# Reading an antibody interface on ParA

The surface this antibody Fv covers on the gammaproteobacterial chromosome partitioning protein ParA is mostly helical, with acidic and polar side chains beside a patch of alanine, leucine and valine.

Target sequence: MPEQQLRAQLEALQQTLDDPEFDLSAEERRSLEELANNLEARLLVSEANEESVADPSLADGINLLVEDFAERYPTLSATLRNVVQTLSNMGI

Starting design: VH: QVQLVQSGAEVKKPGSSVKVSCKASGGDFVYQLIHWVRQAPGQGLEWIGRILPYADLLNYNQKFKGRATITADKSTSTAYMELSSLRSEDTAVYYCARLPGKFLRNRDYWGQGTLVTVSS VL: QIQLTQSPSSLSASVGDRVTITCSASSSVKSVYWYQQKPGKAPKAWIYYTNKLASGVPSRFSGSGSGTDYTLTISSLQPEDFATYYCQQEEGQPITFGGGTKVEIK

Predicted structure:
């Protein structure tokens, strides 16, 4: 269930990265791509029944993006907030 | 931009080993799923395996299990593929690549390829 | 392991022709990827997830299919389209590629 939620959130993130209507700076695009890579990596580890390494800075980094996008792209900001919650539910 | 730069061509004798390197730049290496794919002259593509450096999570094509060893050095952002007990049939161009996944489907990155020639 | 059989293995066609390449899987998969490769170069992802064109791929390319049967179609062949095309699946392990279809100028 948390893994299925994370998959859906990752798909939404990829749709944002593919959507030319999102006016993302190079740094913002890189940050979202790195987040997507991180989430996919954690899903692969979870699917292999291996232990995920906790990364306390991950949630902090995502929360900065939540704030950065809150006014410009509130749906994206909400997706990122949900990612933080889902990772917390997975013990990450 | 993600770039993958591979080590140079090698000529090997049957029964020996080869270790090909793949240095990544322009991204966060530990979260990148690095694949190894080879192509014999005039032939198609064959998947060898992959590594996720974050957790040293490995998957091998069973055909190569026991002969192929894939590793990653996080400090140098470099992946390696070693193939042992070489035969003439192992003559191929060896690629490292970040292949499209279900979630990162808009981008692939390939190394330039490393020709390994196995001859007696 | 899921085997992918591409047909034809090669074809000759003229600029402007409609070209269809097939990829048949030995068991059902959810999607395939397509790659283009030119001589001396690494492959490039061309079509993702059956029917989504990679960035920069001309709209004359399309992909379709489901289950075991997938196609890549070029509606009007151009000089830069002469290459070898591979399908790929990742549903099962190992990841497998089709044998390739070489598209040559007539």
């Amino acid at each position: 269930m948390p893994e299925q939620q994370l998959r859906a959130q990752l798909e939404a993130l990829q749709q944002t990265l593919d959507d030319p209507e999102f006016d993302l700076s190079a740094e913002e695009r890189r940050s979202l791509e790195e987040l997507a890579n991180n989430l996919e990596a954690r899903l692969l580890v979870s699917e292999a029944n291996e232990e995920s390494v906790a990364d306390p800075s991950l949630a902090d980094g995502i929360n900065l993006l939540v704030e950065d996008f809150a006014e410009r792209y509130p749906t994206l900001s909400a997706t990122l907030r949900n990612v933080v919650q889902t990772l917390s539910n997975m013990g990450i | 931009q993600v770039q993958l730069v591979q080590s140079g061509a090698e000529v090997k004798k049957p029964g020996s080993s080869v270790k090909v390197s793949c240095k990544a730049s322009g991204g966060d290496f530990v979260y990148q799923l690095i694949h190894w794919v080879r192509q014999a002259p005039g032939q198609g593509l064959e998947w060898i395996g992959r590594i996720l450096p974050y957790a040293d999570l490995l998957n091998y094509n069973q055909k190569f299990k026991g002969r192929a060893t894939i590793t990653a050095d996080k400090s140098t952002s470099t992946a390696y593929m070693e193939l042992s007990s070489l035969r003439s049939e192992d003559t191929a161009v060896y690629y490292c690549a970040r292949l499209p996944g279900k979630f990162l489907r808009n981008r692939d990155y390939w190394g330039q390829g490393t020709l390994v020639t196995v001859s007696s | 392991q899921i085997q992918l059989t591409q047909s034809p293995s090669s074809l000759s066609a003229s600029v402007g022709d409609r070209v269809t390449i097939t990829c048949s899987a030995s068991s059902s998969v959810k999607s395939v990827y397509w790659y283009q490769q030119k001589p001396g170069k690494a492959p490039k992802a061309w079509i993702y997830y059956t029917n989504k064109l990679a960035s920069g791929v001309p709209s004359r390319f399309s992909g379709s299919g489901s289950g075991t049967d997938y196609t890549l179609t070029i509606s009007s062949l151009q000089p830069e389209d002469f290459a070898t095309y591979y399908c790929q699946q990742e549903e099962g392990q190992p990841i497998t590629f089709g044998g390739g279809t070489k598209v040559e100028i007539k």

All structures and binding outcomes described here are computed, and none is measured in a laboratory. HC and LC denote the binder's heavy and light chains, each numbered sequentially, and residues without a prefix belong to the target. Each step modifies the current lead, the best design up to that point.

## Histidine in place of HC Leu104

HC Leu104, in the CDR-H3 loop, rests against the target's Asn37. If we swap in histidine, does the binder hold on any differently?

Not really; the prediction is about the same, and the starting design stays. Histidine touches Ala36 and hydrogen-bonds to Asn37 and Glu40, perhaps only repaying the cost of removing a polar group from water.

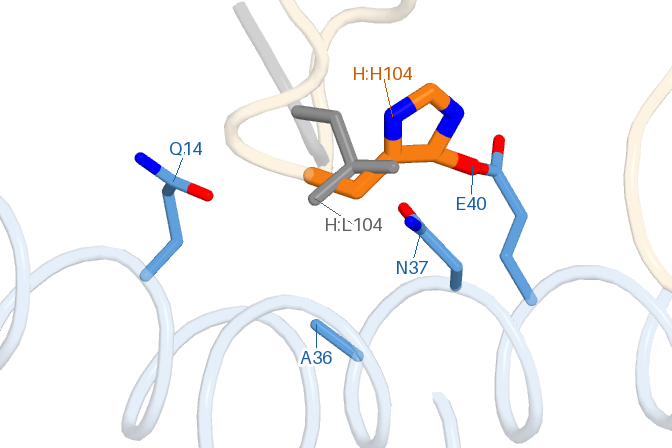
Histidine (orange) in place of HC Leu104 (gray), with target Gln14, Ala36, Asn37 and Glu40 (blue). Only one of the repeated predictions is pictured each time, with dashes for its possible hydrogen bonds; a bond that most other predictions lack is treated as absent in the text.

## Tyrosine in place of HC Phe103, arginine in place of HC Asn106

In CDR-H3, HC Phe103 lies against Arg7, Leu10, Glu11 and Glu40, while HC Asn106 grazes Asp18. Imagine a version with tyrosine and arginine there, respectively. How would its affinity compare?

Predicted affinity is higher, and this becomes the current lead. Tyrosine hydrogen-bonds to Glu47 and, through its backbone, to Glu40. Arginine bonds to Asn37 and forms a salt bridge with Glu40. Both plausibly suit this acidic surface, but this step cannot divide the credit.

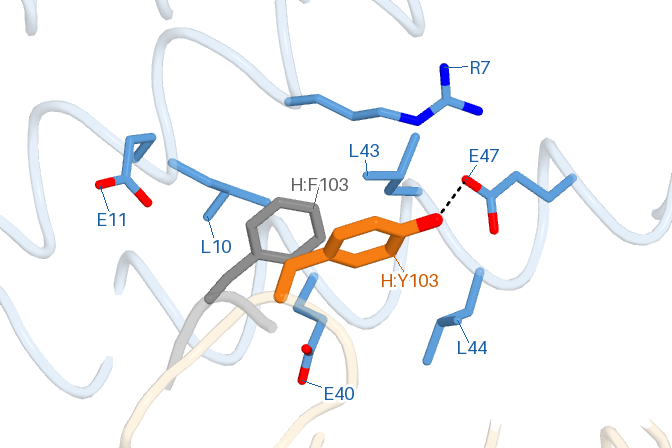
Tyrosine in place of HC Phe103, with Arg7, Glu40, Leu43 and Glu47.

## Phenylalanine in place of HC Tyr103

HC Tyr103 contacts Arg7 and Leu43 besides bonding to Glu40 and Glu47. If a return to phenylalanine were the only difference, would binding remain the same?

No, it is predicted to decrease, so tyrosine stays. The ring still packs, but both hydrogen bonds disappear. Since the two residues differ only by a hydroxyl, that group appears to help anchor the loop.

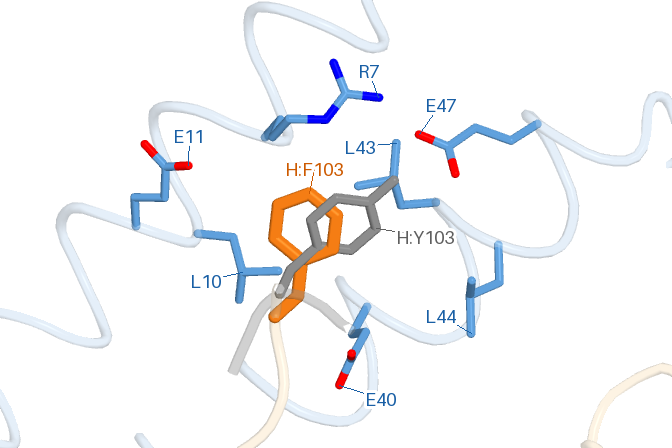
Phenylalanine in place of HC Tyr103, with Arg7, Leu10, Glu40, Leu43 and Glu47.

## Asparagine in place of HC Lys102, aspartate in place of HC Tyr103

HC Lys102 makes a salt bridge with Glu47 and a backbone hydrogen bond to Glu40, partners it shares with HC Tyr103. Does replacing them with asparagine and aspartate, respectively, raise binding?

It doesn't; it lowers computed binding. Asparagine only brushes Glu40, and aspartate finds no lasting partner. The missing ring and a more negative loop facing glutamates could both contribute.

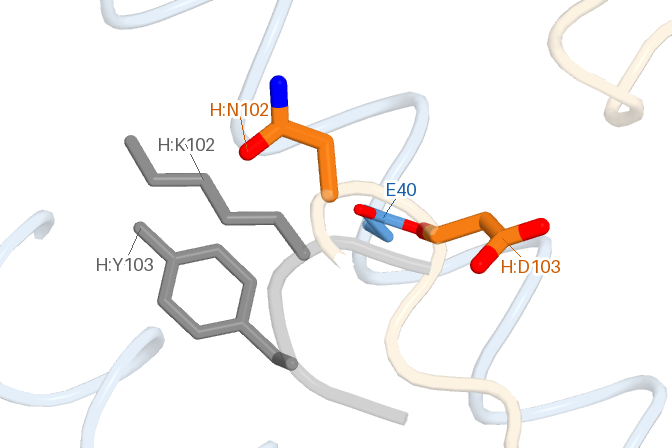
Asparagine and aspartate in place of HC Lys102 and HC Tyr103, with Glu40 and the old binder overlaid on the new pose.

## Phenylalanine in place of HC Lys102

Here HC Lys102, the charged partner of Glu47, changes alone. Would phenylalanine tighten or loosen the grip?

Loosen it, the model predicts. The ring makes no stable contact, the binder shifts, and HC Tyr103 loses its bonds to Glu40 and Glu47. The lysine's salt bridge may therefore also help position its neighbor.

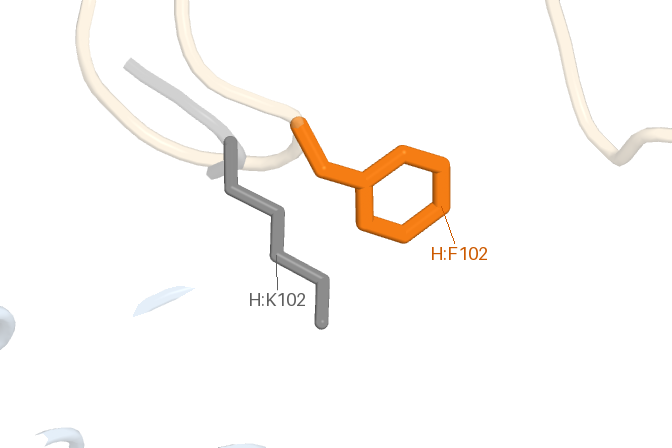
Phenylalanine in place of HC Lys102, with the old binder overlaid on the new pose.

## Aspartate in place of HC Arg106

HC Arg106 bonds to Asn37 and pairs with Glu40. How does an aspartate variant bind compared with the current lead?

It is predicted to bind more weakly. Both interactions vanish, and the new carboxylate sits near Glu33. The lost salt bridge and added repulsion probably outweigh the hydrogen bonds gained elsewhere.

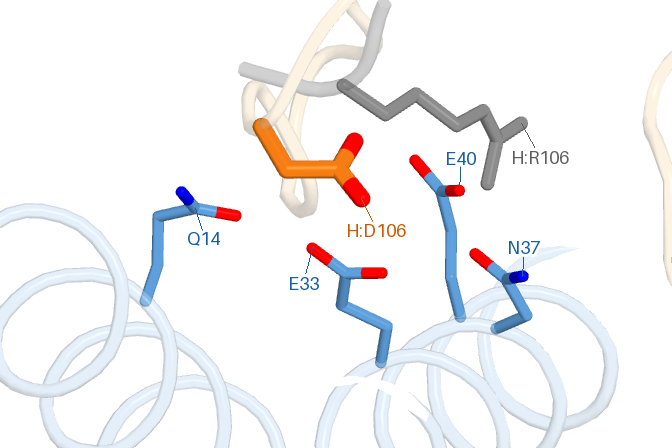
Aspartate in place of HC Arg106, with Glu33, Asn37 and Glu40.

## Glutamate in place of HC Tyr31

HC Tyr31, in CDR-H1, lies across Asn37, Asn38 and Ala41. If we swap in glutamate, does the binder hold on any differently?

Yes, its modelled hold weakens. Glutamate hydrogen-bonds to Asn38 but no longer covers Asn37 or Ala41, suggesting that a broad ring serves this stretch of helix better than a flexible, charged chain.

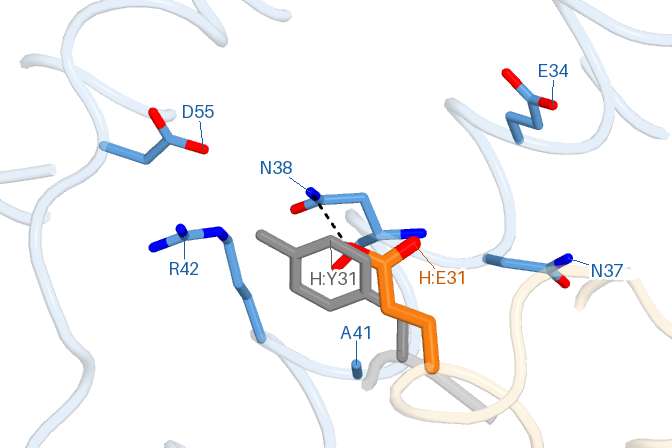
Glutamate in place of HC Tyr31, with Asn37, Asn38 and Ala41.

## Aspartate in place of HC Tyr54

HC Tyr54, in CDR-H2, leans on Arg42, Val45 and Val53 and hydrogen-bonds to Arg42, Ser52 and the Val53 backbone. Imagine a version differing only by aspartate here. How would its affinity compare?

Predicted affinity is roughly unchanged, and the current lead stands. The binder shifts, and aspartate forms a salt bridge with Arg42 while approaching the like-charged Asp55. The bridge may offset that repulsion and the lost packing.

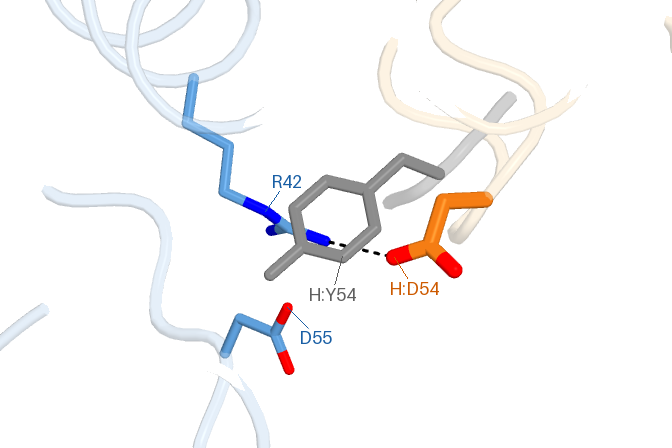
Aspartate in place of HC Tyr54, with Arg42, Asp55 and the old binder overlaid on the new pose.

## Arginine in place of HC Leu57

HC Leu57, also in CDR-H2, nestles against Leu44 and Ala48. If arginine here were the only difference, would binding remain the same?

No, it is predicted to fall sharply. The model cannot place this binder reliably, so there are no new contacts to interpret. A long, charged side chain presumably fits this nonpolar patch poorly.

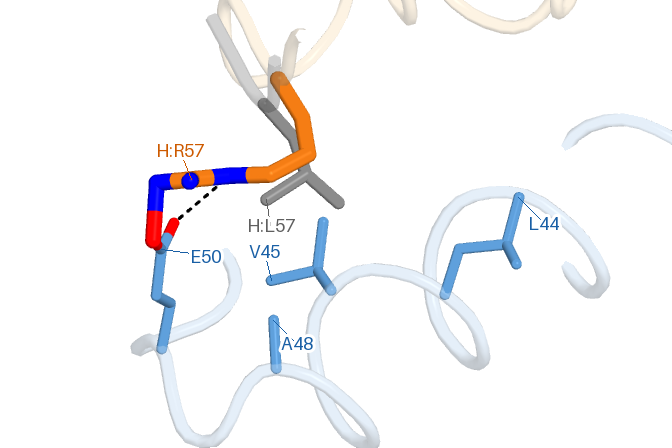
Arginine in place of HC Leu57, with Leu44, Val45, Ala48 and Glu50.

## Serine in place of HC Gln32

HC Gln32, in CDR-H1, touches Asn37. Does serine here raise binding?

It doesn't; computed binding is essentially flat, and glutamine stays. The shorter serine keeps no regular contact with the target, which suggests that the original contact contributes little.

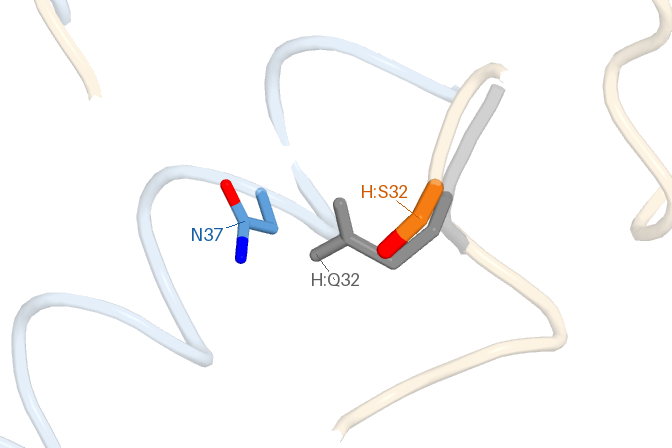
Serine in place of HC Gln32, with Asn37.

## Proline in place of HC Tyr103, glutamine in place of HC Arg106

HC Tyr103 spans Arg7, Glu40, Leu43 and Glu47, while HC Arg106 engages Asn37 and Glu40. Would proline and glutamine, respectively, tighten or loosen the grip?

Loosen it, according to the prediction. Proline meets Leu10 and Leu43, and glutamine hydrogen-bonds to Asp18. Neither keeps its predecessor's bonds to the glutamates, a likely cost, though the two substitutions cannot be judged separately.

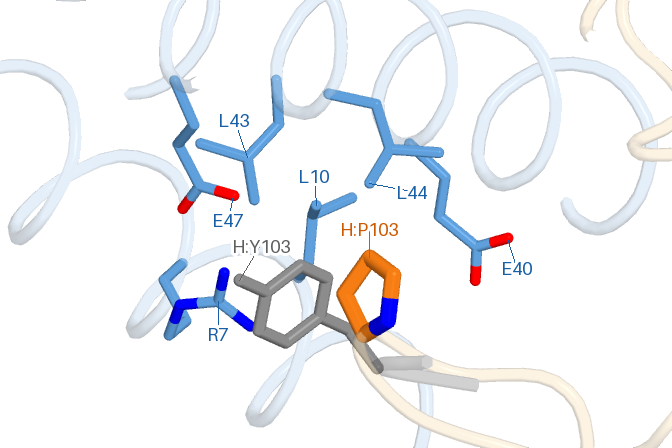
Proline in place of HC Tyr103, with Leu10, Glu40, Leu43 and Glu47.

## Leucine in place of HC Tyr54

HC Tyr54 combines packing around Val45 with hydrogen bonds to Arg42, Ser52 and Val53. How does a leucine variant bind compared with the current lead?

It is predicted to bind more tightly and becomes the current lead. Leucine fits against Ala41, Arg42, Val45 and Val53, while HC Ala55 reaches Val45 and HC Tyr31 bonds to Asn38. Close nonpolar packing seems to more than replace the tyrosine's hydrogen bonds.

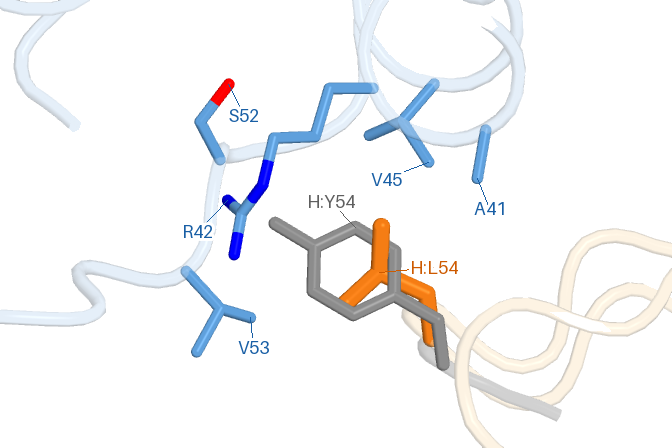
Leucine in place of HC Tyr54, with Ala41, Arg42, Val45 and Val53.

## Glycine in place of HC Leu54

HC Leu54 now covers Ala41, Arg42, Val45 and Val53. If we swap in glycine, does the binder hold on any differently?

Yes, its predicted hold is far weaker. The position loses contact, the binder shifts, and HC Tyr31 gives up its Asn38 bond and Ala41 packing. This site apparently needs a side chain that engages the target, whether through packing or charge.

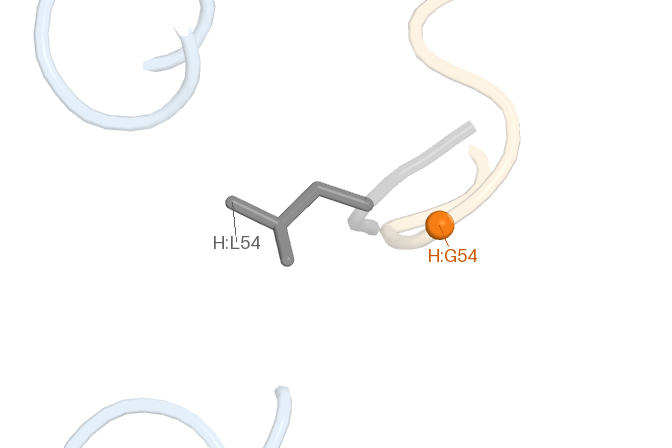
Glycine in place of HC Leu54, with the old binder overlaid on the new pose.

## Alanine in place of HC Gly101

HC Gly101, in CDR-H3, only skims Glu40. Imagine a version differing solely by alanine here. How would its affinity compare?

Predicted affinity is lower. Alanine hardly engages Glu40 either, and HC Tyr103 loses its backbone bond to Glu40 and its packing against Glu47. The methyl group may disturb the loop while offering nothing in return.

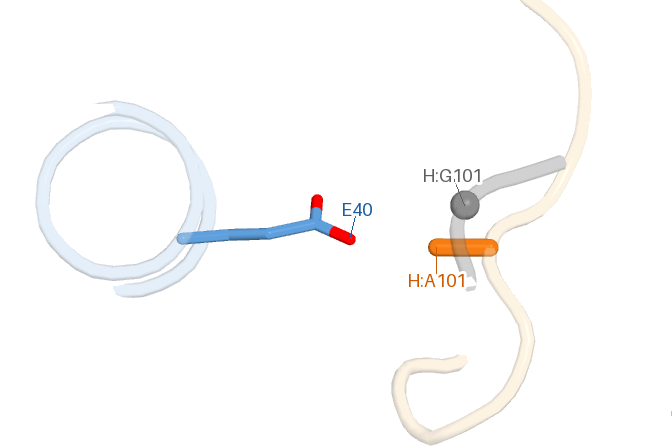
Alanine in place of HC Gly101, with Glu40.

## Serine in place of HC Gly101

The current lead retains HC Gly101, just within reach of Glu40. If serine here were the only difference, would binding remain the same?

No, it is predicted to increase, making this the current lead. Serine hydrogen-bonds to Glu40. HC Lys102 and HC Tyr103 lose their backbone bonds to that residue, but new ones link HC Tyr103 to Gln14 and HC Asp28 to Glu34. Given the alanine result, the hydroxyl is a likelier cause than added size.

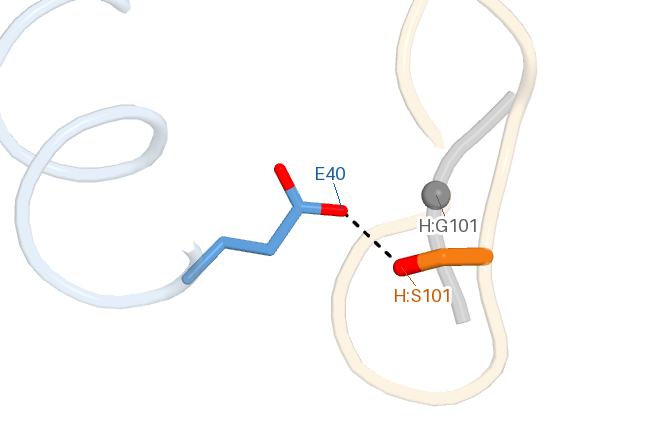
Serine in place of HC Gly101, with Glu40.

## Tyrosine in place of HC Lys102

HC Lys102 still forms its salt bridge with Glu47. Does tyrosine here raise binding?

It doesn't; it lowers modelled binding. Tyrosine settles on no target residue, and the recently gained backbone bonds to Gln14 and Glu34 disappear. As with phenylalanine, a ring seems unable to stand in for the positive charge.

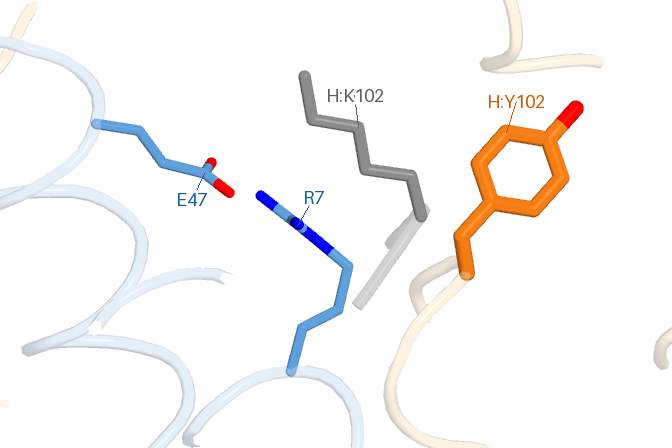
Tyrosine in place of HC Lys102, with Arg7 and Glu47.

## Asparagine in place of HC Lys102, methionine in place of HC Leu104

HC Lys102 pairs with Glu47, and HC Leu104 sits against Gln14, Ala36 and Glu40. Would asparagine and methionine, respectively, tighten or loosen the grip?

Loosen it greatly, the model predicts. Methionine keeps the leucine's partners and adds Leu10, while asparagine makes no sustained contact. The missing salt bridge is a plausible contributor, but neither substitution is tested alone, and the contacts do not explain so large a drop.

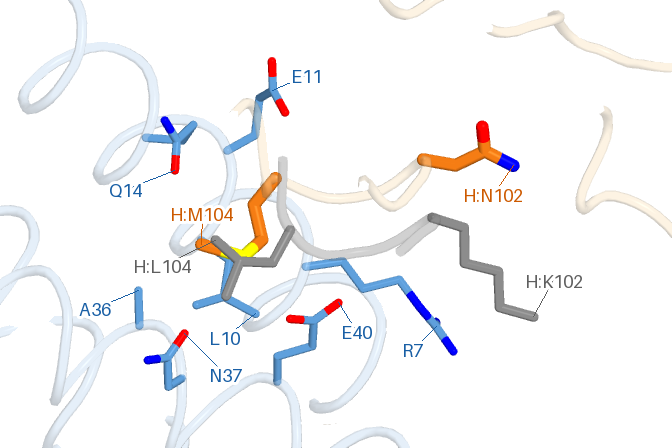
Asparagine and methionine in place of HC Lys102 and HC Leu104, with Leu10, Gln14, Ala36 and Glu40.

## The resulting design and what ParA asks of a binder

The best design overall carries HC Leu54, HC Ser101, HC Tyr103 and HC Arg106, with the LC unchanged. It is predicted to bind far better than the starting design, and its interface is modelled with confidence.

Final sequence: VH: QVQLVQSGAEVKKPGSSVKVSCKASGGDFVYQLIHWVRQAPGQGLEWIGRILPLADLLNYNQKFKGRATITADKSTSTAYMELSSLRSEDTAVYYCARLPSKYLRRRDYWGQGTLVTVSS VL: QIQLTQSPSSLSASVGDRVTITCSASSSVKSVYWYQQKPGKAPKAWIYYTNKLASGVPSRFSGSGSGTDYTLTISSLQPEDFATYYCQQEEGQPITFGGGTKVEIK

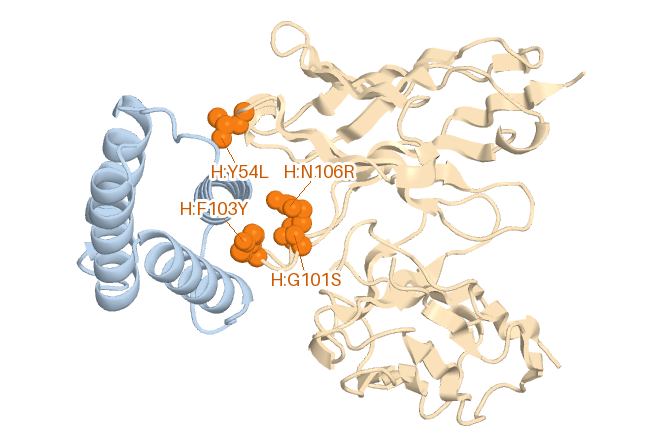
The whole final complex, with the target pale blue, the binder pale orange and side chains that differ from the start as orange spheres.

The predictions favor a positively charged, hydrogen-bonding CDR-H3 against the target's acidic residues. HC Lys102 pairs with Glu47, HC Arg106 with Glu40, and the untested HC Arg105 with Glu11 and Asp18. A small hydrogen-bond donor suits HC position 101, and tyrosine is preferred to phenylalanine at HC position 103.

Along the helix from Asn37 to Ala48, they favor side chains that pack: an aromatic ring at HC position 31 and leucines at HC positions 54 and 57. HC positions 32 and 104 appear more forgiving, tolerating serine and histidine, respectively.

The predictions argue against removing the charge at HC position 102, adding acidic residues at HC positions 31 or 106, and especially against glycine at HC position 54 or arginine at HC position 57. Overall, they favor keeping the nonpolar patch covered while offering the nearby glutamates positive charges and hydrogen-bond donors.